Engineer: The target is RNA polymerase II C-terminal domain phosphatase-like 3 (CPL3) from Arabidopsis thaliana. Its site spans helices, strands and loops, mixing hydrophobic and charged residues. The binder is a nanobody.

Target sequence: FASQKLSLVLDIDHTLLNSAKFNEVESRHEEILRKKEEQDREKPYRHLFRFLHMGMWTKLRPGIWNFLEKASKLYELHLYTMGNKLYATEMAKLLDPKGVLFNGRVISKGDDGDPLDGDERVPKSKDLEGVMGMESSVVIIDDSVRVWPQHKMNLIAVERYLYFPCSRRQFGLLGPSLLEL

Starting nanobody: EVQLVESGGGLVQPGGSLTLSCAASGFTFSEYWLAWYRQAPGKKRELVAGIWNGGSTWYDDSVKGRFTISRDNAKNSVYLQMNSLRAEDTAVYYCARTETSWTEGYTGVWGQGTLVTVSS

A model of the two together, with the target as the first chain:
């Protein structure tokens, strides 16, 4: 006789946050970012981070801290990224500094692949292998429908979070990024 | 052209040591994360160790305390010092430049690999 929460599987990039490498950020935007990061430190919960050891900026989606708090009461939270374990580990620490939300439920696919198969730039897809529980009891939040070929009934697709100008350009979008507004 | 060339593999007895080297070219080495992966016959490739561009390191539990990853940005090289080698460490070892993770499915650029055999 077991009691178990439903599982909530959360994509990281463009769903909960947006990251940009230092070399993808123009000098004029770097100046703006450093000022915004100083202002952000004075807030109860931070949303903008400069990671020297990784060489990147990370901006959290507005409302994420309240969302994670409430979702953790209803769901067993999982992080699931097509990124590699080096990145996934650091983002999990960022999103869960007390270590009480995910409890090691972090799935990263960016290290998978066969070096002998040539181009390793395009991993196949995400699936619910490694996610505990019945498939019908899993909810997925992701900005990318294409990476979930078999679990579309479980997927809540969200609008892509694009804070940095380089991220907007990556997706071919016109107009200013959120940083520039 | 981005290139990664591994060297230093060979046959070694259990308990022995090897140093793997990886020479990189075609990109700004200091701005990227580097990693060593391995693939044993009939098994999936696995991440062994990683080093961020700022020099911090990560290790798989199976190699913690035995392996040390390091980088030399002046020589565009990354190294894997392997100590206390075991039979289960037998694999082809690959050097990789890894992307940061938000590009869908992109895992980086790989070398051709160097074979490490741990056998008595």

Analyst: The structures are generated by a model, and the binding effects are computed from them rather than measured. Numbering is sequential along each chain.

Engineer: What does W33Y do in the binder's CDR1?

Analyst: Predicted affinity falls sharply. W33 rests against target M54, M56, L86 and Y87 and hydrogen-bonds to the M54 backbone. The tyrosine variant cannot be placed reliably, so disruption of that fit is only an inference.

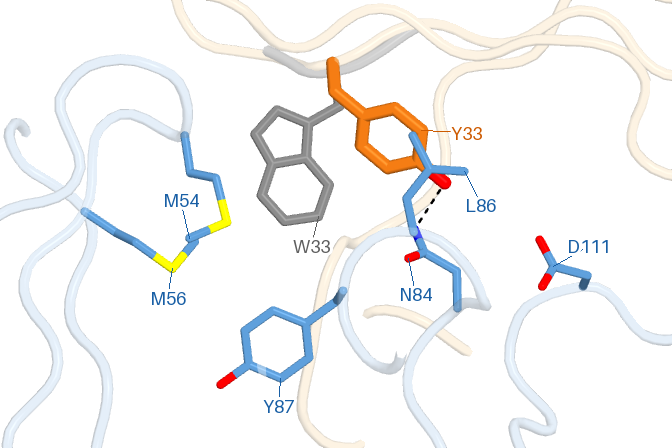
W33Y near target M54, M56, N84, L86, Y87 and D111, with the old side chain gray, the new one orange and target residues blue. Only one of the repeated predictions is pictured each time, with dashes for its possible hydrogen bonds; only those that persist from model to model count as bonds in the text.

Engineer: And W33Y/G105D, adding a CDR3 change?

Analyst: The pair is expected to hurt badly. G105 only grazes target R121 and P123 beforehand. Again there is no trustworthy pose, leaving the aspartate's role unknown. The starting design stays.

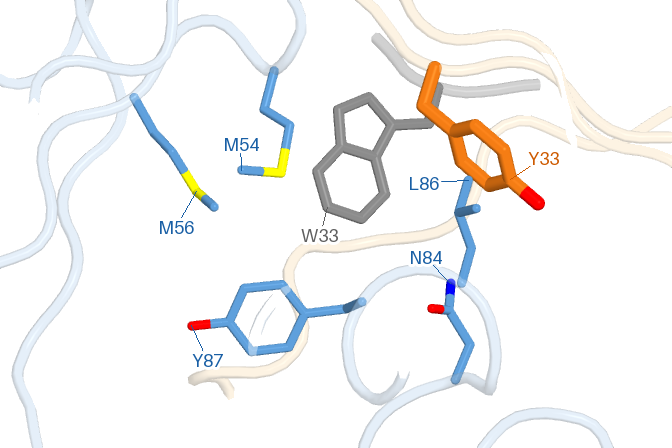
W33Y beside target M54, M56, N84, L86 and Y87.

Engineer: What about W33I/N53F, spanning CDR1 and CDR2?

Analyst: Predicted affinity holds about level, and neither change is kept. I33 loses tryptophan's contacts and just brushes target N84 and L86. Position 53 trades packing against target M54 and a bond to the G55 backbone for contact with K21. The binder shifts, bringing its L47 against target L86 and its W52 against M56, which may compensate.

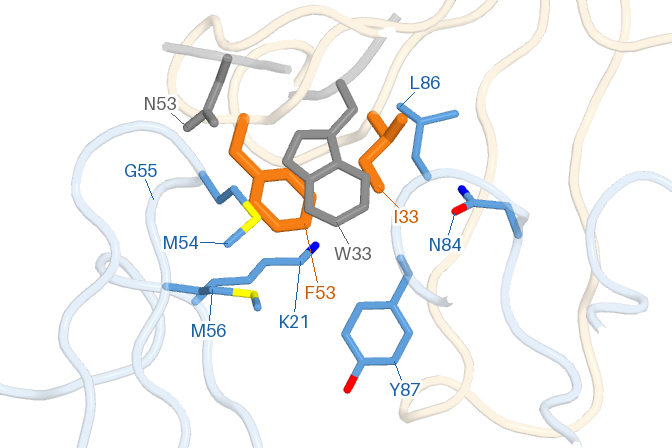
W33I/N53F among target K21, M54, G55, M56, N84, L86 and Y87.

Engineer: How does N53S/W102Y fare?

Analyst: It is predicted to boost binding and becomes the best design so far. The small S53 hydrogen-bonds to the backbone of target M54, replacing asparagine's bond to G55. In CDR3, Y102 keeps tryptophan's contact with target D13 but gives up S19 and M56. Smaller side chains may fit more easily here, though neither change can be credited alone.

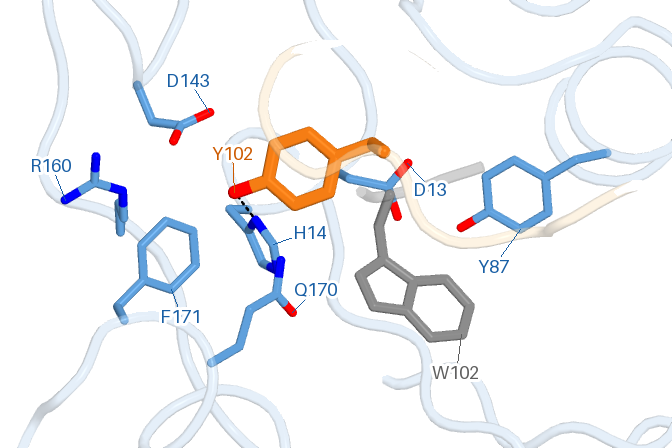
W102Y with target D13, H14, Y87, D143, R160, Q170 and F171.

Engineer: Building on that, what does W58S do in CDR2?

Analyst: It is predicted to diminish binding greatly. W58 lies against target K85 and L86, whereas serine hardly reaches L86. The pose moves, and a new salt bridge from binder R45 to target D114 apparently cannot replace the broad ring's packing. W58 stays.

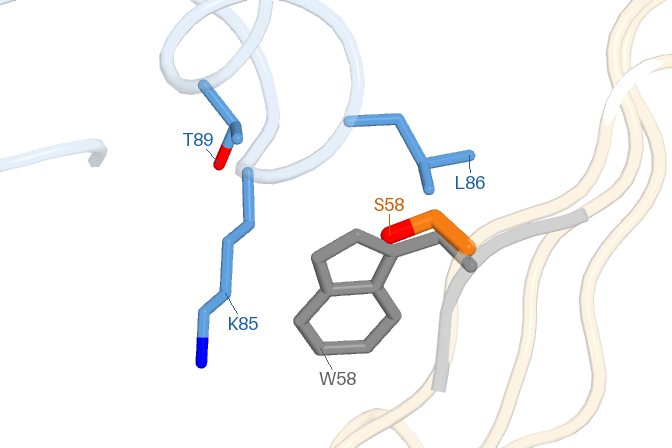
W58S beside target K85, L86 and T89.

Engineer: And T103G in CDR3?

Analyst: Predicted affinity rises, so this change is carried forward. Threonine only skims target Q170, while glycine sits lightly against D13, S19, A20, E24, M56 and Y87. Its binder neighbor Y102 gains packing with target E24 and C166. Removing a branched side chain probably lets the loop settle more comfortably.

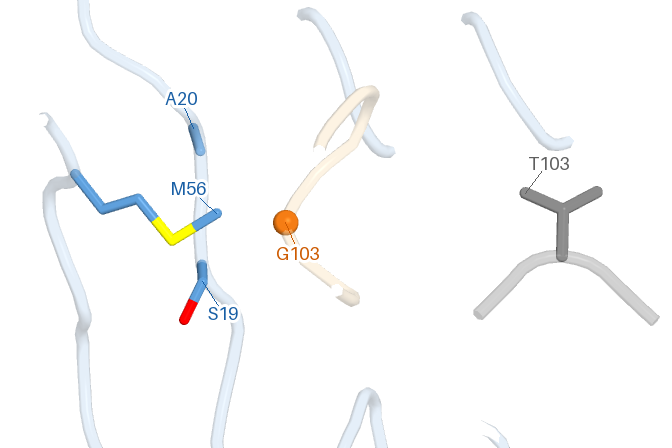
T103G near target S19, A20 and M56, with the old binder laid onto the new pose.

Engineer: What happens with W52F in CDR2?

Analyst: It is predicted to be harmless, but offers no clear gain and is not kept. Both rings meet target H53, M54, L86 and E90, suggesting that a single ring covers this patch adequately. New backbone hydrogen bonds from CDR3 bring no evident net benefit.

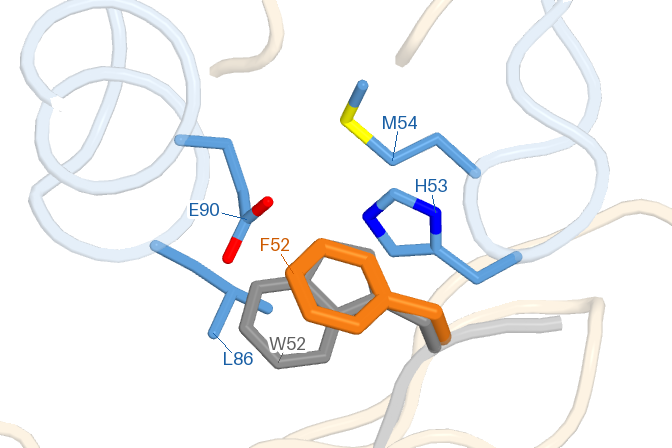
W52F against target H53, M54, L86 and E90.

Engineer: What about E31Y/L34Y in CDR1?

Analyst: Predicted affinity is essentially unchanged, and the pair is left behind. Position 31 swaps a hydrogen bond to target N23 for packing against it, while either residue at 34 only grazes target L86. Binder R45 gains a salt bridge to target D119 but leaves G113 and P115, so the exchanges may cancel.

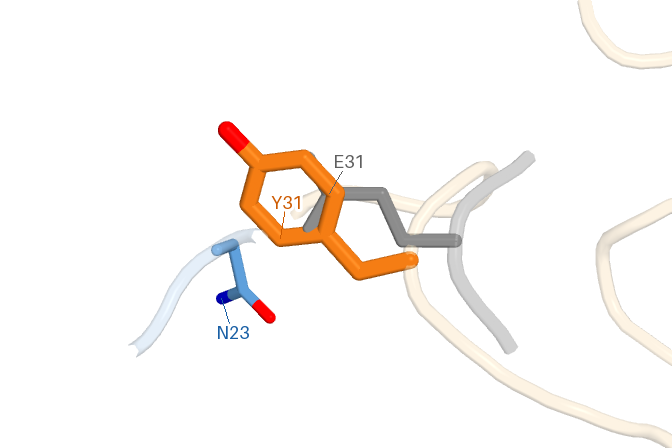
E31Y beside target N23.

Engineer: How does the W52T/Y102L trial turn out?

Analyst: It is predicted to be very harmful and is dropped. T52 bonds to the backbone of target H53 and still meets L86, but loses the ring's wider packing. L102 trades tyrosine's contacts with target E24, C166 and Q170 for packing at S19 and bonds from its own backbone to H14 and Q170. The pose shifts too. Lost aromatic surface is a plausible cause, at either position or both.

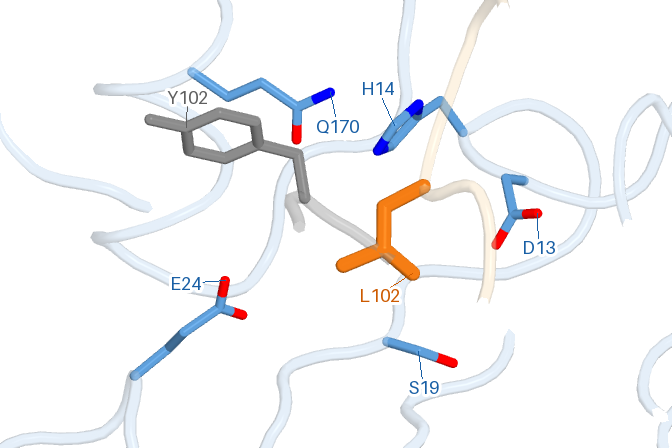
Y102L near target D13, H14, S19, E24 and Q170, with the old binder laid onto the new pose.

Engineer: And W52Y/G108D?

Analyst: This pair is expected to help, and both changes join the best design so far. Y52 preserves the packing with target H53, M54, L86 and E90 and adds hydrogen bonds to E90 and the L86 backbone. In CDR3, G108 has no stable contact, whereas D108 brushes target E120 and R121. Since phenylalanine at 52 is neutral, tyrosine's hydroxyl is an attractive explanation, but this trial does not separate it from D108.

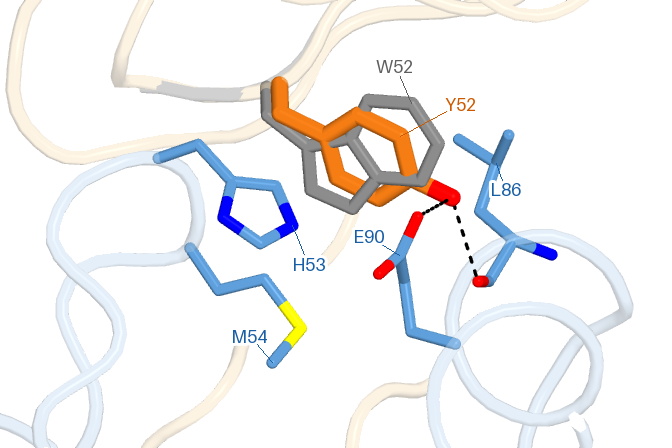
W52Y against target H53, M54, L86 and E90.

Engineer: From there, what does W33S/D108G do?

Analyst: Predicted affinity falls steeply, so neither is kept. Both new residues lack lasting target contacts. Serine gives up tryptophan's hydrophobic packing and its bond to the target M54 backbone. The binder moves, and its S53 and T98 lose their bonds to target M54 and N84. Leaving the hydrophobic patch uncovered probably matters, although losing D108 may contribute.

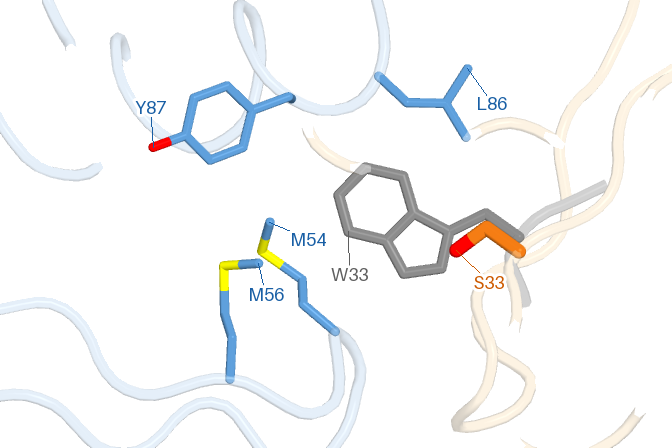
W33S beside target M54, M56, L86 and Y87.

Engineer: What about T107Q in CDR3?

Analyst: It is expected to make little difference, and T107 stays. Both residues hydrogen-bond to target N84 and the G110 backbone, so either polar side chain seems adequate. Elsewhere, binder K44 gains a salt bridge to target D112 while some packing is lost.

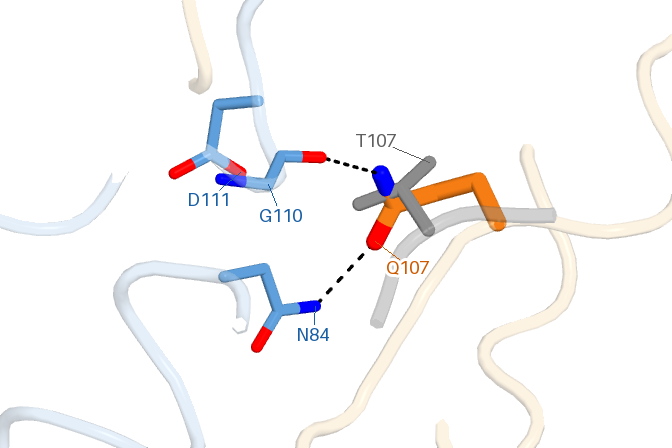
T107Q near target N84, G110 and D111.

Engineer: How does G54F/Y106T compare?

Analyst: It is predicted to diminish binding slightly and is set aside. In CDR2, G54 makes a backbone-to-backbone hydrogen bond with target H53, which F54 replaces with packing against L52 and H53. In CDR3, Y106 leans on target R121, while T106 only skims M82, G83 and N84. The new packing may not quite repay those losses.

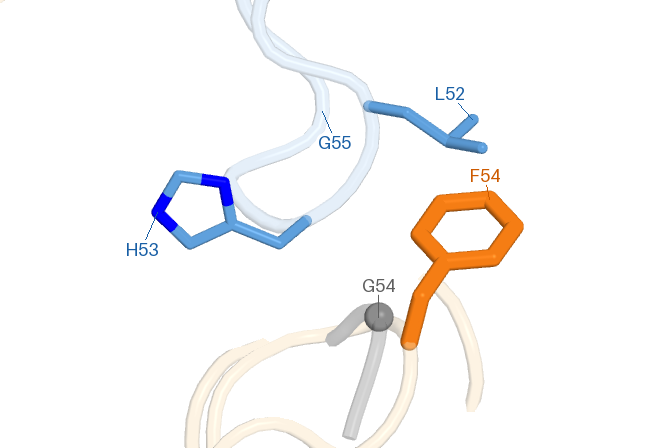
G54F beside target L52, H53 and G55.

Engineer: And T100F/D108G in CDR3?

Analyst: These changes are expected to hurt considerably and are not kept. T100 touches target M56, but F100 spreads over H53, M54, L86, Y87 and E90, the surface used by binder W33 and Y52. The pose shifts, and W33 loses its hold on target M54. The added ring may compete with those already there. G108 also loses aspartate's light contact with target R121, so the cause is not isolated.

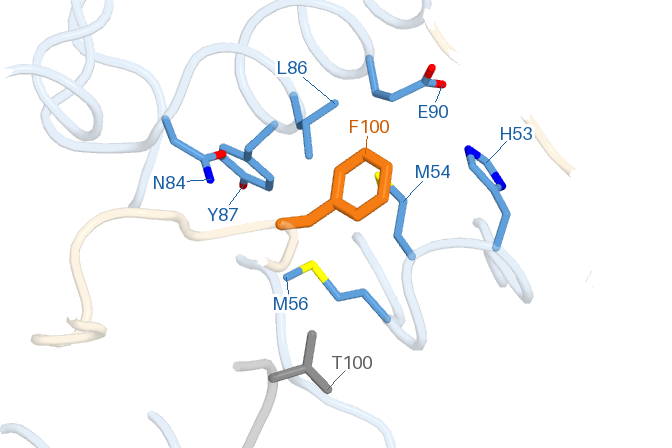
T100F among target H53, M54, M56, N84, L86, Y87 and E90, with the old binder laid onto the new pose.

Engineer: Which design is best overall?

Analyst: The one carrying W52Y/N53S/W102Y/T103G/G108D. Its predicted affinity is far above the start's, and its interface is modelled with confidence.

Final sequence: EVQLVESGGGLVQPGGSLTLSCAASGFTFSEYWLAWYRQAPGKKRELVAGIYSGGSTWYDDSVKGRFTISRDNAKNSVYLQMNSLRAEDTAVYYCARTETSYGEGYTDVWGQGTLVTVSS

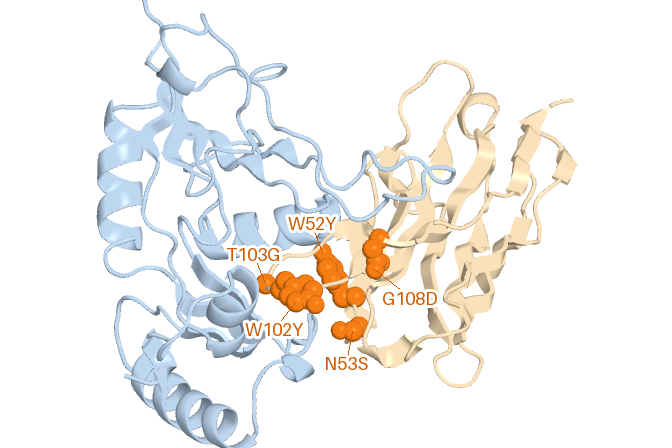
The whole final complex, with the target pale blue, the binder pale orange and side chains that differ from the start as orange spheres.

Engineer: What does this target want from a binder?

Analyst: The predictions favor aromatic rings around target M54 and L86: tryptophan at binder positions 33 and 58, and a ring at 52, where tyrosine adds hydrogen bonds. They favor small residues nearby, with S53 and G54 bonding to the target backbone, and glycine at 103 beside an aromatic 102.

Polar contacts complete the modelled interface: binder E99 pairs with target K21, binder Y37 bonds to target D111, and threonine or glutamine at 107 reaches target N84. D108 belongs to the favored combination, though its own contribution is unresolved.

The predictions argue against serine at 58 and tyrosine at 33. With less certainty, because the changes come in pairs, they also disfavor serine at 33, removing the rings at 52 and 102 together, and adding a bulky ring at 100.